Side-chain swaps in a nanobody against a DUF3892 protein

The target is a DUF3892 domain-containing protein from Sphingobacteriaceae.

Target sequence: MSNRITHIRMSAETGSAEHIVRVKGTNSNGNWENSVAEVITYLKAGYSFYVYAANRSINVTYQKSAAGNEYIKTEPDSTKKDNLLSLPRF

Starting nanobody, numbered sequentially along the chain: DVQLVESGGGLVQPGGSLRLSCAASGDLSKLKRAGWYRQAPGKQRELVATILNSGRAGYADSVKGRFTISRDNAKNTVYLQMNSLRPEDTAVYYCNARPDGSVLYDFGYWGQGTLVTVSS

Computed backbone of the complex, before any changes:
Amino acid sequence: MSNRITHIRMSAETGSAEHIVRVKGTNSNGNWENSVAEVITYLKAGYSFYVYAANRSINVTYQKSAAGNEYIKTEPDSTKKDNLLSLPRF
Amino acid sequence: DVQLVESGGGLVQPGGSLRLSCAASGDLSKLKRAGWYRQAPGKQRELVATILNSGRAGYADSVKGRFTISRDNAKNTVYLQMNSLRPEDTAVYYCNARPDGSVLYDFGYWGQGTLVTVSS
Repeated sequence: MSNRITHIRMSAETGSAEHIVRVKGTNSNGNWENSVAEVITYLKAGYSFYVYAANRSINVTYQKSAAGNEYIKTEPDSTKKDNLLSLPRF
Repeated sequence: DVQLVESGGGLVQPGGSLRLSCAASGDLSKLKRAGWYRQAPGKQRELVATILNSGRAGYADSVKGRFTISRDNAKNTVYLQMNSLRPEDTAVYYCNARPDGSVLYDFGYWGQGTLVTVSS
């Protein structure tokens, strides 16, 4: 089972993946919403998250910022912008 | 049908410890993912810890290093060892178990909760 992220909420009107604070998504069982902190807790326990962008599924992982705060990101691809940032806001 | 029953809650002083148990009425080994959530008065239910059949676990930052989740499939039980308890840990604690990695809140089986009160 993998959990698709479909929408993001940003802490600021502009920003990087570090400013994503909440996400919405779907899976075969329905629609869900979680804080980024909860997503990271699930990721650490081996749950799977992905985005659908550029006509493909791209895995979501987490990383620690220089300040030590954890945030979610997509695995790198050929784009310069994180694929999470292309998702609709809510 | 699986029923989950939490126990082990109670009143405890700051710095104290409690061990929560979640007894499953069915075969827990078929529920590959289990977790503990909590809900404080006036707050939304939040994930505290989650664990796979393999024993791989994840913890909310607020409890990391103080709480330990474990599961014993032979006893059909999930545990939460809570150490160094603080007043902000006061909540009703709910057990959840599910067959797959859905993060949908309503998915799987939920217990009725056990109250933990941390107060001097």

Every structure and binding outcome here is a computed prediction, and nothing has been measured.

Put simply, p.Val103Met/p.Phe107Leu is predicted to make the starting binder stick far less tightly. In CDR3, Val103 nestles among target Asn3, Trp32, Tyr42, Tyr47 and Phe49, while Phe107 rests on target Asn29. The variant has no reliable placement. Methionine may be too long for that aromatic pocket, but either swap could be responsible, and neither is kept.

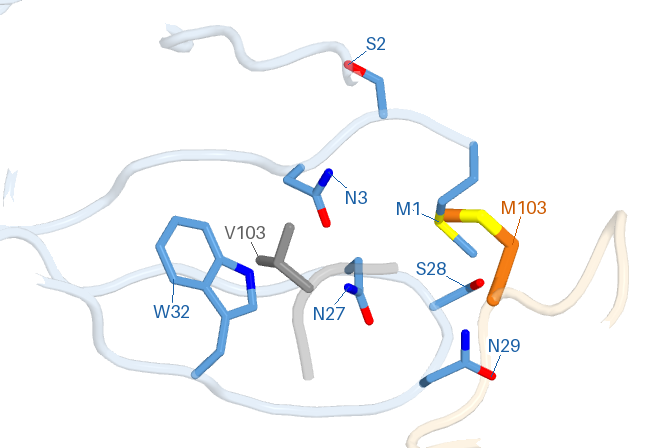
p.Val103Met, laid onto the earlier pose near target Asn3, Asn27 and Trp32, with the old side chain gray, the new one orange and target residues blue. The close-ups each come from a single predicted structure, whose polar contacts are dashed; the discussion ignores those that don't recur across predictions.

Against the target, the p.Ala57Thr variant is expected to perform far worse than the starting design. This CDR2 alanine only grazes Lys44 and Ala45 at the end of a target helix. With threonine, the binding mode becomes uncertain. A branched side chain may not fit, though such faint contacts hardly explain so large a loss. Alanine stays.

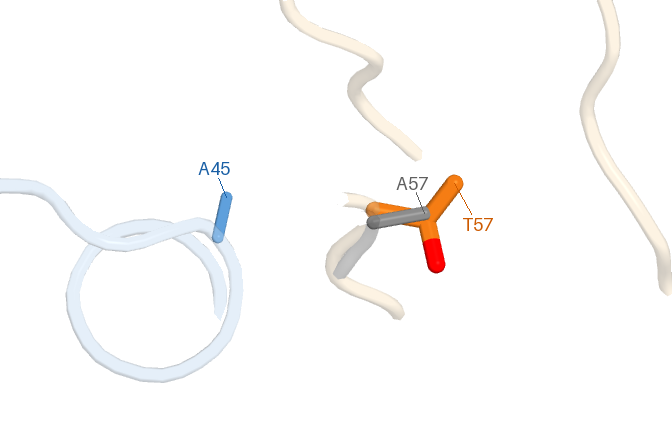
p.Ala57Thr beside target Ala45.

The pair p.Leu52Trp/p.Leu104Phe, compared with the starting design, is predicted to reduce affinity sharply. Leu52 in CDR2 touches target Ala45, and Leu104 in CDR3 lies along target Asn29 through Trp32. No trustworthy complex emerges. Both swaps add aromatic bulk, so crowding at either site is plausible, and both are dropped.

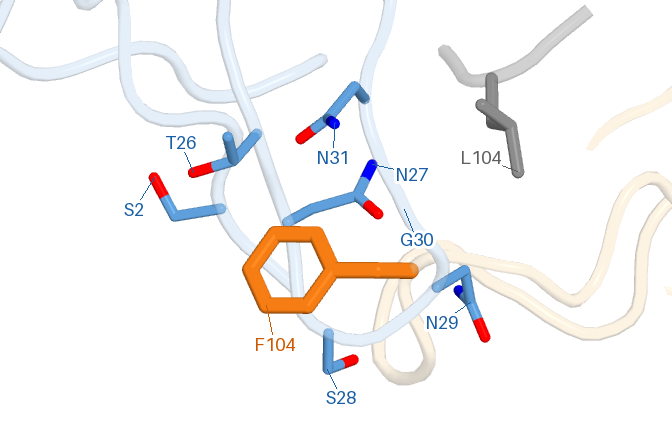
p.Leu104Phe, laid onto the earlier pose near target Asn29, Gly30 and Asn31.

With p.Arg33Leu/p.Arg56Asn, the modelled hold on the target loosens greatly. Arg33 in CDR1 leans on target Tyr47, and Arg56 in CDR2 hydrogen-bonds to the backbone of target Leu43 and Lys44. The variant's position is unresolved. Arginine suits the exposed carbonyls at a helix end, which asparagine may be too short to reach, although the leucine could also matter. Both arginines remain.

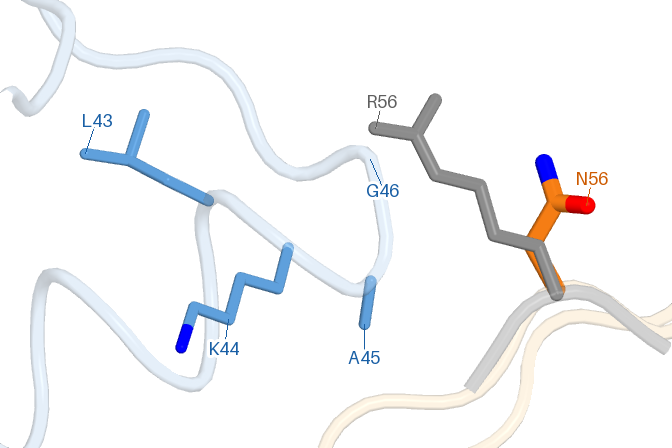
p.Arg56Asn, laid onto the earlier pose near target Leu43, Lys44 and Ala45.

Put simply, p.Leu52Ser/p.Phe107Tyr is predicted to make the binder stick far more tightly. Ser52 only brushes target Ala45, where leucine pressed against it, and Tyr107 keeps the contact with target Asn29. Elsewhere, binder Arg56 gains contact with target Lys44, and binder Ser102 a hydrogen bond to target Asn29. The smaller serine may let CDR2 settle, and tyrosine may suit its polar neighbor, but the credit cannot be divided. This becomes the best design so far, on which further swaps are made.

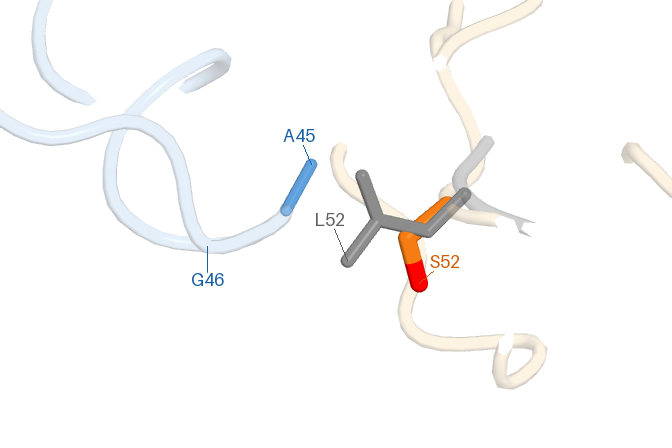
p.Leu52Ser beside target Ala45 and Gly46.

The p.Val103Pro variant is expected to perform on par with the best design so far. Proline stays against target Asn3, Trp32, Tyr42 and Phe49, but loses valine's contact with Tyr47 and its backbone hydrogen bond to Asn3. Binder Thr50 and Ser102 lose hydrogen bonds to target Tyr47 and Asn29, respectively, while binder Tyr105 gains one to target Glu38 and Thr50 meets target Tyr42. The pocket apparently accepts another compact, nonpolar residue. With no gain, valine stays.

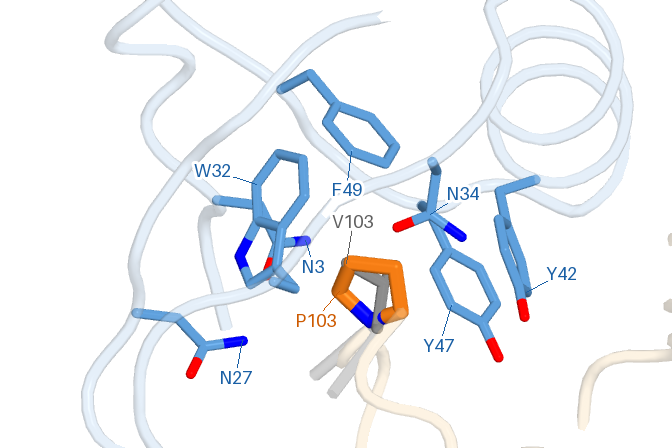
p.Val103Pro among target Asn3, Trp32, Tyr42, Tyr47 and Phe49.

The pair p.Asp100Asn/p.Leu104Tyr, compared with the best design so far, is predicted to cut affinity severely. Asp100 in CDR3 touches target Met1, and Leu104 covers target Asn29, Gly30 and Asn31. The variant cannot be placed with confidence and is discarded. An aromatic at 104 again accompanies a large loss, although removing the charge at 100 could also be responsible.

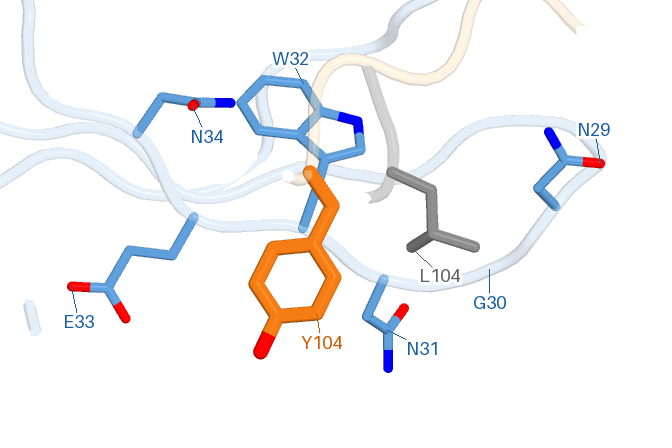
p.Leu104Tyr near target Asn29, Gly30, Asn31 and Trp32.

With p.Asp100Tyr/p.Ser102Asp, the computed hold becomes much looser. Both original residues touch target Met1, and the small hydroxyl of Ser102 hydrogen-bonds to target Asn27 and Asn29. No dependable arrangement is found. Aspartate is larger, charged and normally unable to donate a side-chain hydrogen bond, so it may fit poorly, but Asp100 is lost too. Neither swap is retained.

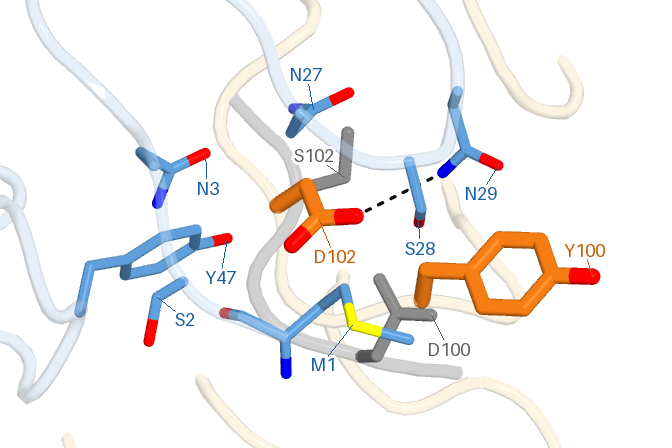
p.Asp100Tyr/p.Ser102Asp near target Met1, Asn27 and Asn29.

Put simply, p.Asp100Trp/p.Val103Met is expected to make the binder stick far less tightly. The swaps alter the contact with target Met1 and the residue filling the aromatic pocket, and the resulting complex is too uncertain to interpret. Each has a precedent, since methionine at 103 and replacements of Asp100 have accompanied large losses before. Neither is tested alone, and the pair is set aside.

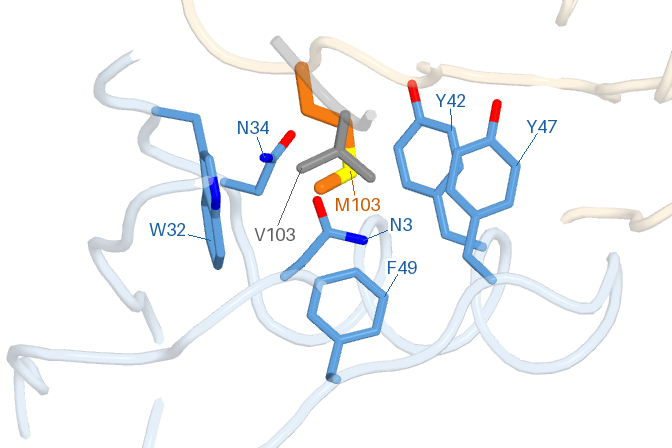
p.Val103Met among target Trp32, Tyr42, Tyr47 and Phe49.

Against the target, p.Tyr59Leu/p.Leu104Ile is predicted to perform about as well as the best design so far. In CDR2, Tyr59 makes a backbone hydrogen bond to target Thr41, which Leu59 merely skims. Ile104 keeps target Asn29 and Gly30 and trades Asn31 for Trp32. Binder Val103 gains a backbone hydrogen bond to target Asn34, while binder Ser102 loses its bond to target Asn29. An aliphatic residue of leucine's size seems acceptable at 104, but the swaps are not adopted.

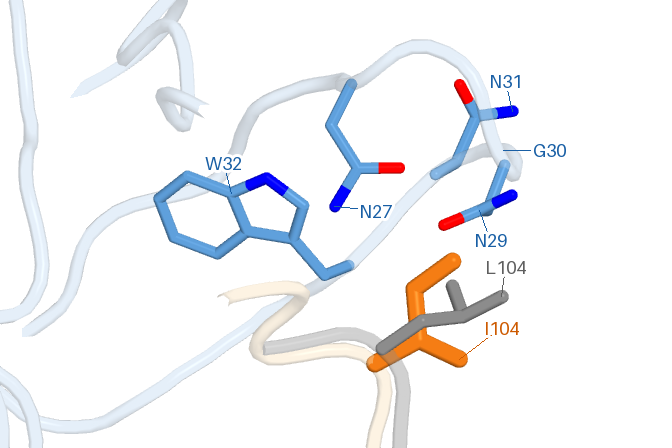
p.Leu104Ile beside target Asn29, Gly30 and Trp32.

The pair p.Tyr59Phe/p.Ser102Leu is predicted to reduce affinity relative to the best design so far. Phe59 preserves the backbone bond to target Thr41. Leu102 touches target Ser2, Asn27 and Asn29, but without serine's hydrogen bonds. Binder Arg33 and Thr50 also lose bonds to target Ala45 and Tyr47, respectively, and binder Asp100 leaves target Met1. A greasy side chain among asparagines is the likelier cause, though it is not isolated. Both swaps are dropped.

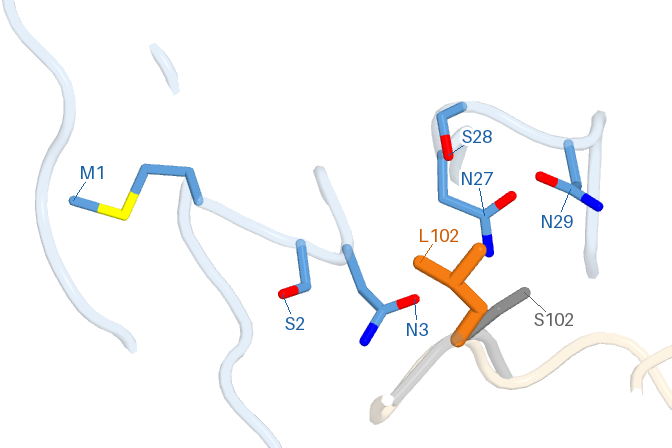
p.Ser102Leu beside target Ser2, Asn27 and Asn29.

With p.Thr50Ile, the modelled hold loosens greatly. Thr50 in CDR2 hydrogen-bonds to target Tyr47. Isoleucine cannot, although it spreads across target Thr41, Tyr42, Ala45 and Tyr47. Binder Arg33 loses its bond to target Ala45, and binder Arg56 its packing against target Lys44 and Gly46. The proline variant lost the Tyr47 bond at no net cost, so added bulk or a buried, unpartnered tyrosine hydroxyl may matter here. Broader contact need not be better contact, and threonine stays.

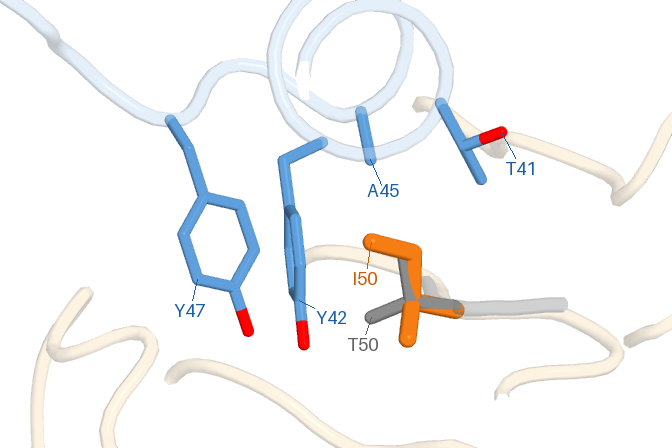
p.Thr50Ile among target Thr41, Tyr42, Ala45 and Tyr47.

Put simply, p.Arg56Tyr is predicted to make the binder stick less tightly. Arginine hydrogen-bonds to the backbone of target Leu43 and Lys44 and lies across Lys44, Ala45 and Gly46. Tyrosine retains only the contact with Ala45. This single swap suggests that the helix end favors a long, positively charged hydrogen-bond donor over a ring, and arginine is kept.

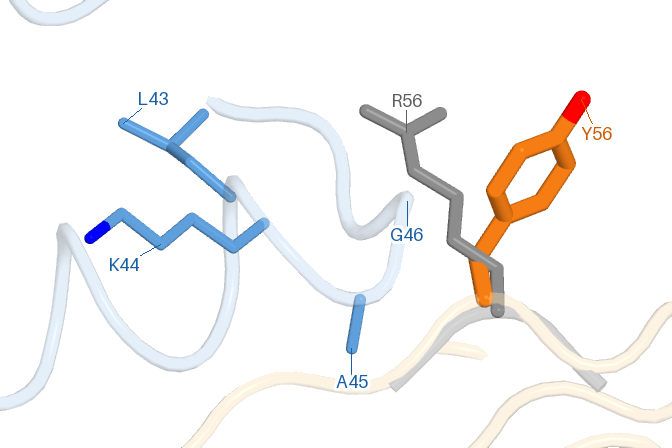
p.Arg56Tyr beside target Leu43, Lys44, Ala45 and Gly46.

The p.Tyr59His/p.Leu104Ile variant is expected to perform on par with the best design so far. His59 gives up the backbone bond to target Thr41, and Ile104 again shifts from target Asn31 to Trp32. Target Asn29 loses its hydrogen bond with binder Ser102 but gains one with binder Tyr107, perhaps an even exchange. Neither swap is carried forward.

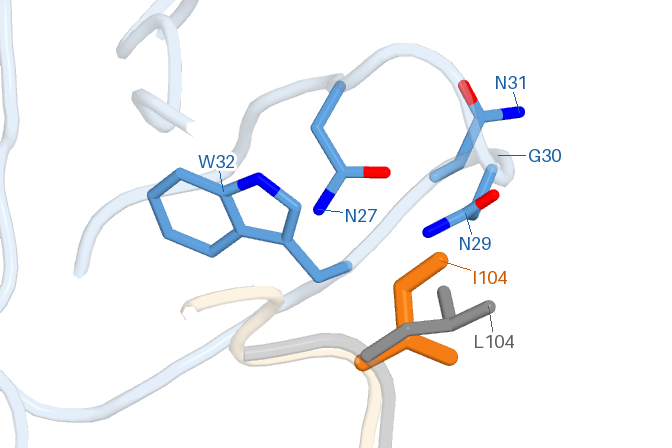
p.Leu104Ile near target Asn29, Gly30, Asn31 and Trp32.

The pair p.Arg56Lys/p.Gly58Lys, compared with the best design so far, is predicted to reduce affinity steeply. Gly58 in CDR2 sits just within reach of target Thr41, Lys44 and Ala45. The variant finds no convincing position and is discarded. Lysine at 56 keeps the charge but lacks arginine's broad hydrogen-bonding group, while lysine at 58 adds bulk and positive charge near target Lys44. Either could hurt.

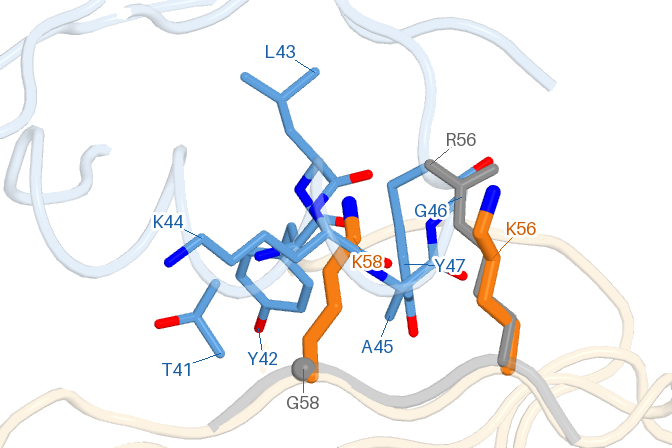
p.Arg56Lys/p.Gly58Lys, laid onto the earlier pose near target Thr41, Leu43, Lys44 and Ala45.

With p.Tyr59His alone, the computed hold is essentially unchanged. The backbone bond to target Thr41 fades to a faint touch, and binder Arg56 stops packing against target Lys44. Neither interaction appears essential, consistent with position 59 also tolerating leucine. Tyrosine remains.

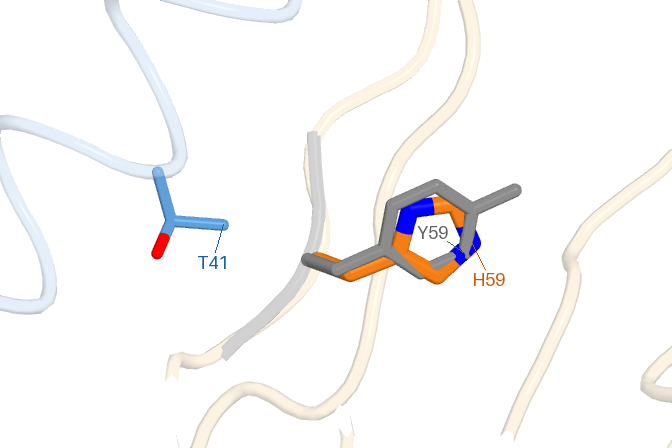
p.Tyr59His beside target Thr41.

Put simply, p.Arg33Tyr is predicted to make the binder stick more tightly. In the best design so far, Arg33 hydrogen-bonds to the backbone of target Ala45 and Gly46 and leans on Tyr47. Tyrosine keeps the bond to Gly46 and lies against both Gly46 and Tyr47. A rigid ring with a polar tip probably suits this loop, enough to outweigh the lost Ala45 bond and binder Arg56's lost packing against target Lys44 and Gly46. The swap is kept.

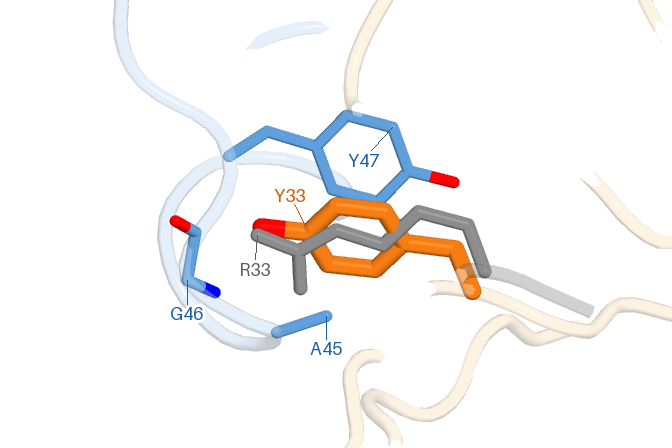
p.Arg33Tyr beside target Ala45, Gly46 and Tyr47.

The best design overall carries p.Arg33Tyr/p.Leu52Ser/p.Phe107Tyr. Its interface is modelled with confidence, and it is predicted to bind far better than the start.

Final sequence: DVQLVESGGGLVQPGGSLRLSCAASGDLSKLKYAGWYRQAPGKQRELVATISNSGRAGYADSVKGRFTISRDNAKNTVYLQMNSLRPEDTAVYYCNARPDGSVLYDYGYWGQGTLVTVSS

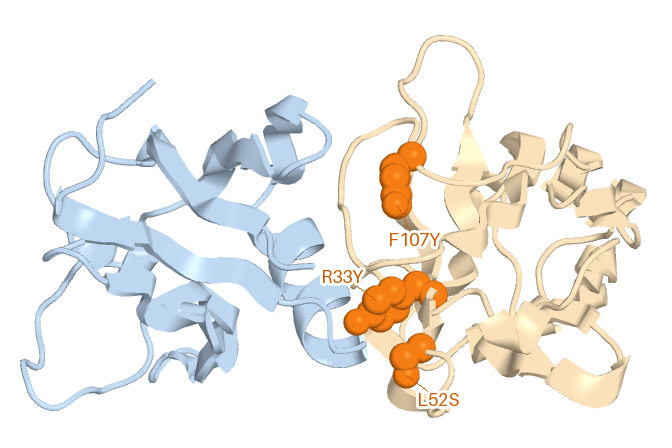
The final complex, with the target pale blue, the binder pale orange and side chains that differ from the start as orange spheres.

The predictions favor a binder that fills the pocket of target Trp32, Tyr42, Tyr47 and Phe49 with a compact, nonpolar residue at 103, valine or proline. Around target Asn27 and Asn29, they favor serine at 102, leucine or isoleucine at 104, and Asp100 nearby against target Met1. At the target's helix end and following loop, Leu43 to Tyr47, they favor arginine at 56 for backbone hydrogen bonds, tyrosine at 33, and the small hydroxyl side chain of Thr50. Ser52 and Tyr107 are favored as a pair, while position 59 is permissive. Binder Tyr37 and Leu47 also meet target Tyr42, but are untested.

The swaps to avoid on single-change evidence are isoleucine at 50, tyrosine at 56 and threonine at 57. Paired swaps cast doubt on methionine at 103, aromatics at 104, tryptophan at 52, leucine at 33, lysine at 58, asparagine or lysine at 56, and replacements of Asp100 or Ser102. Across much of this interface, the predictions favor keeping side chains compact and giving the target's polar groups a partner.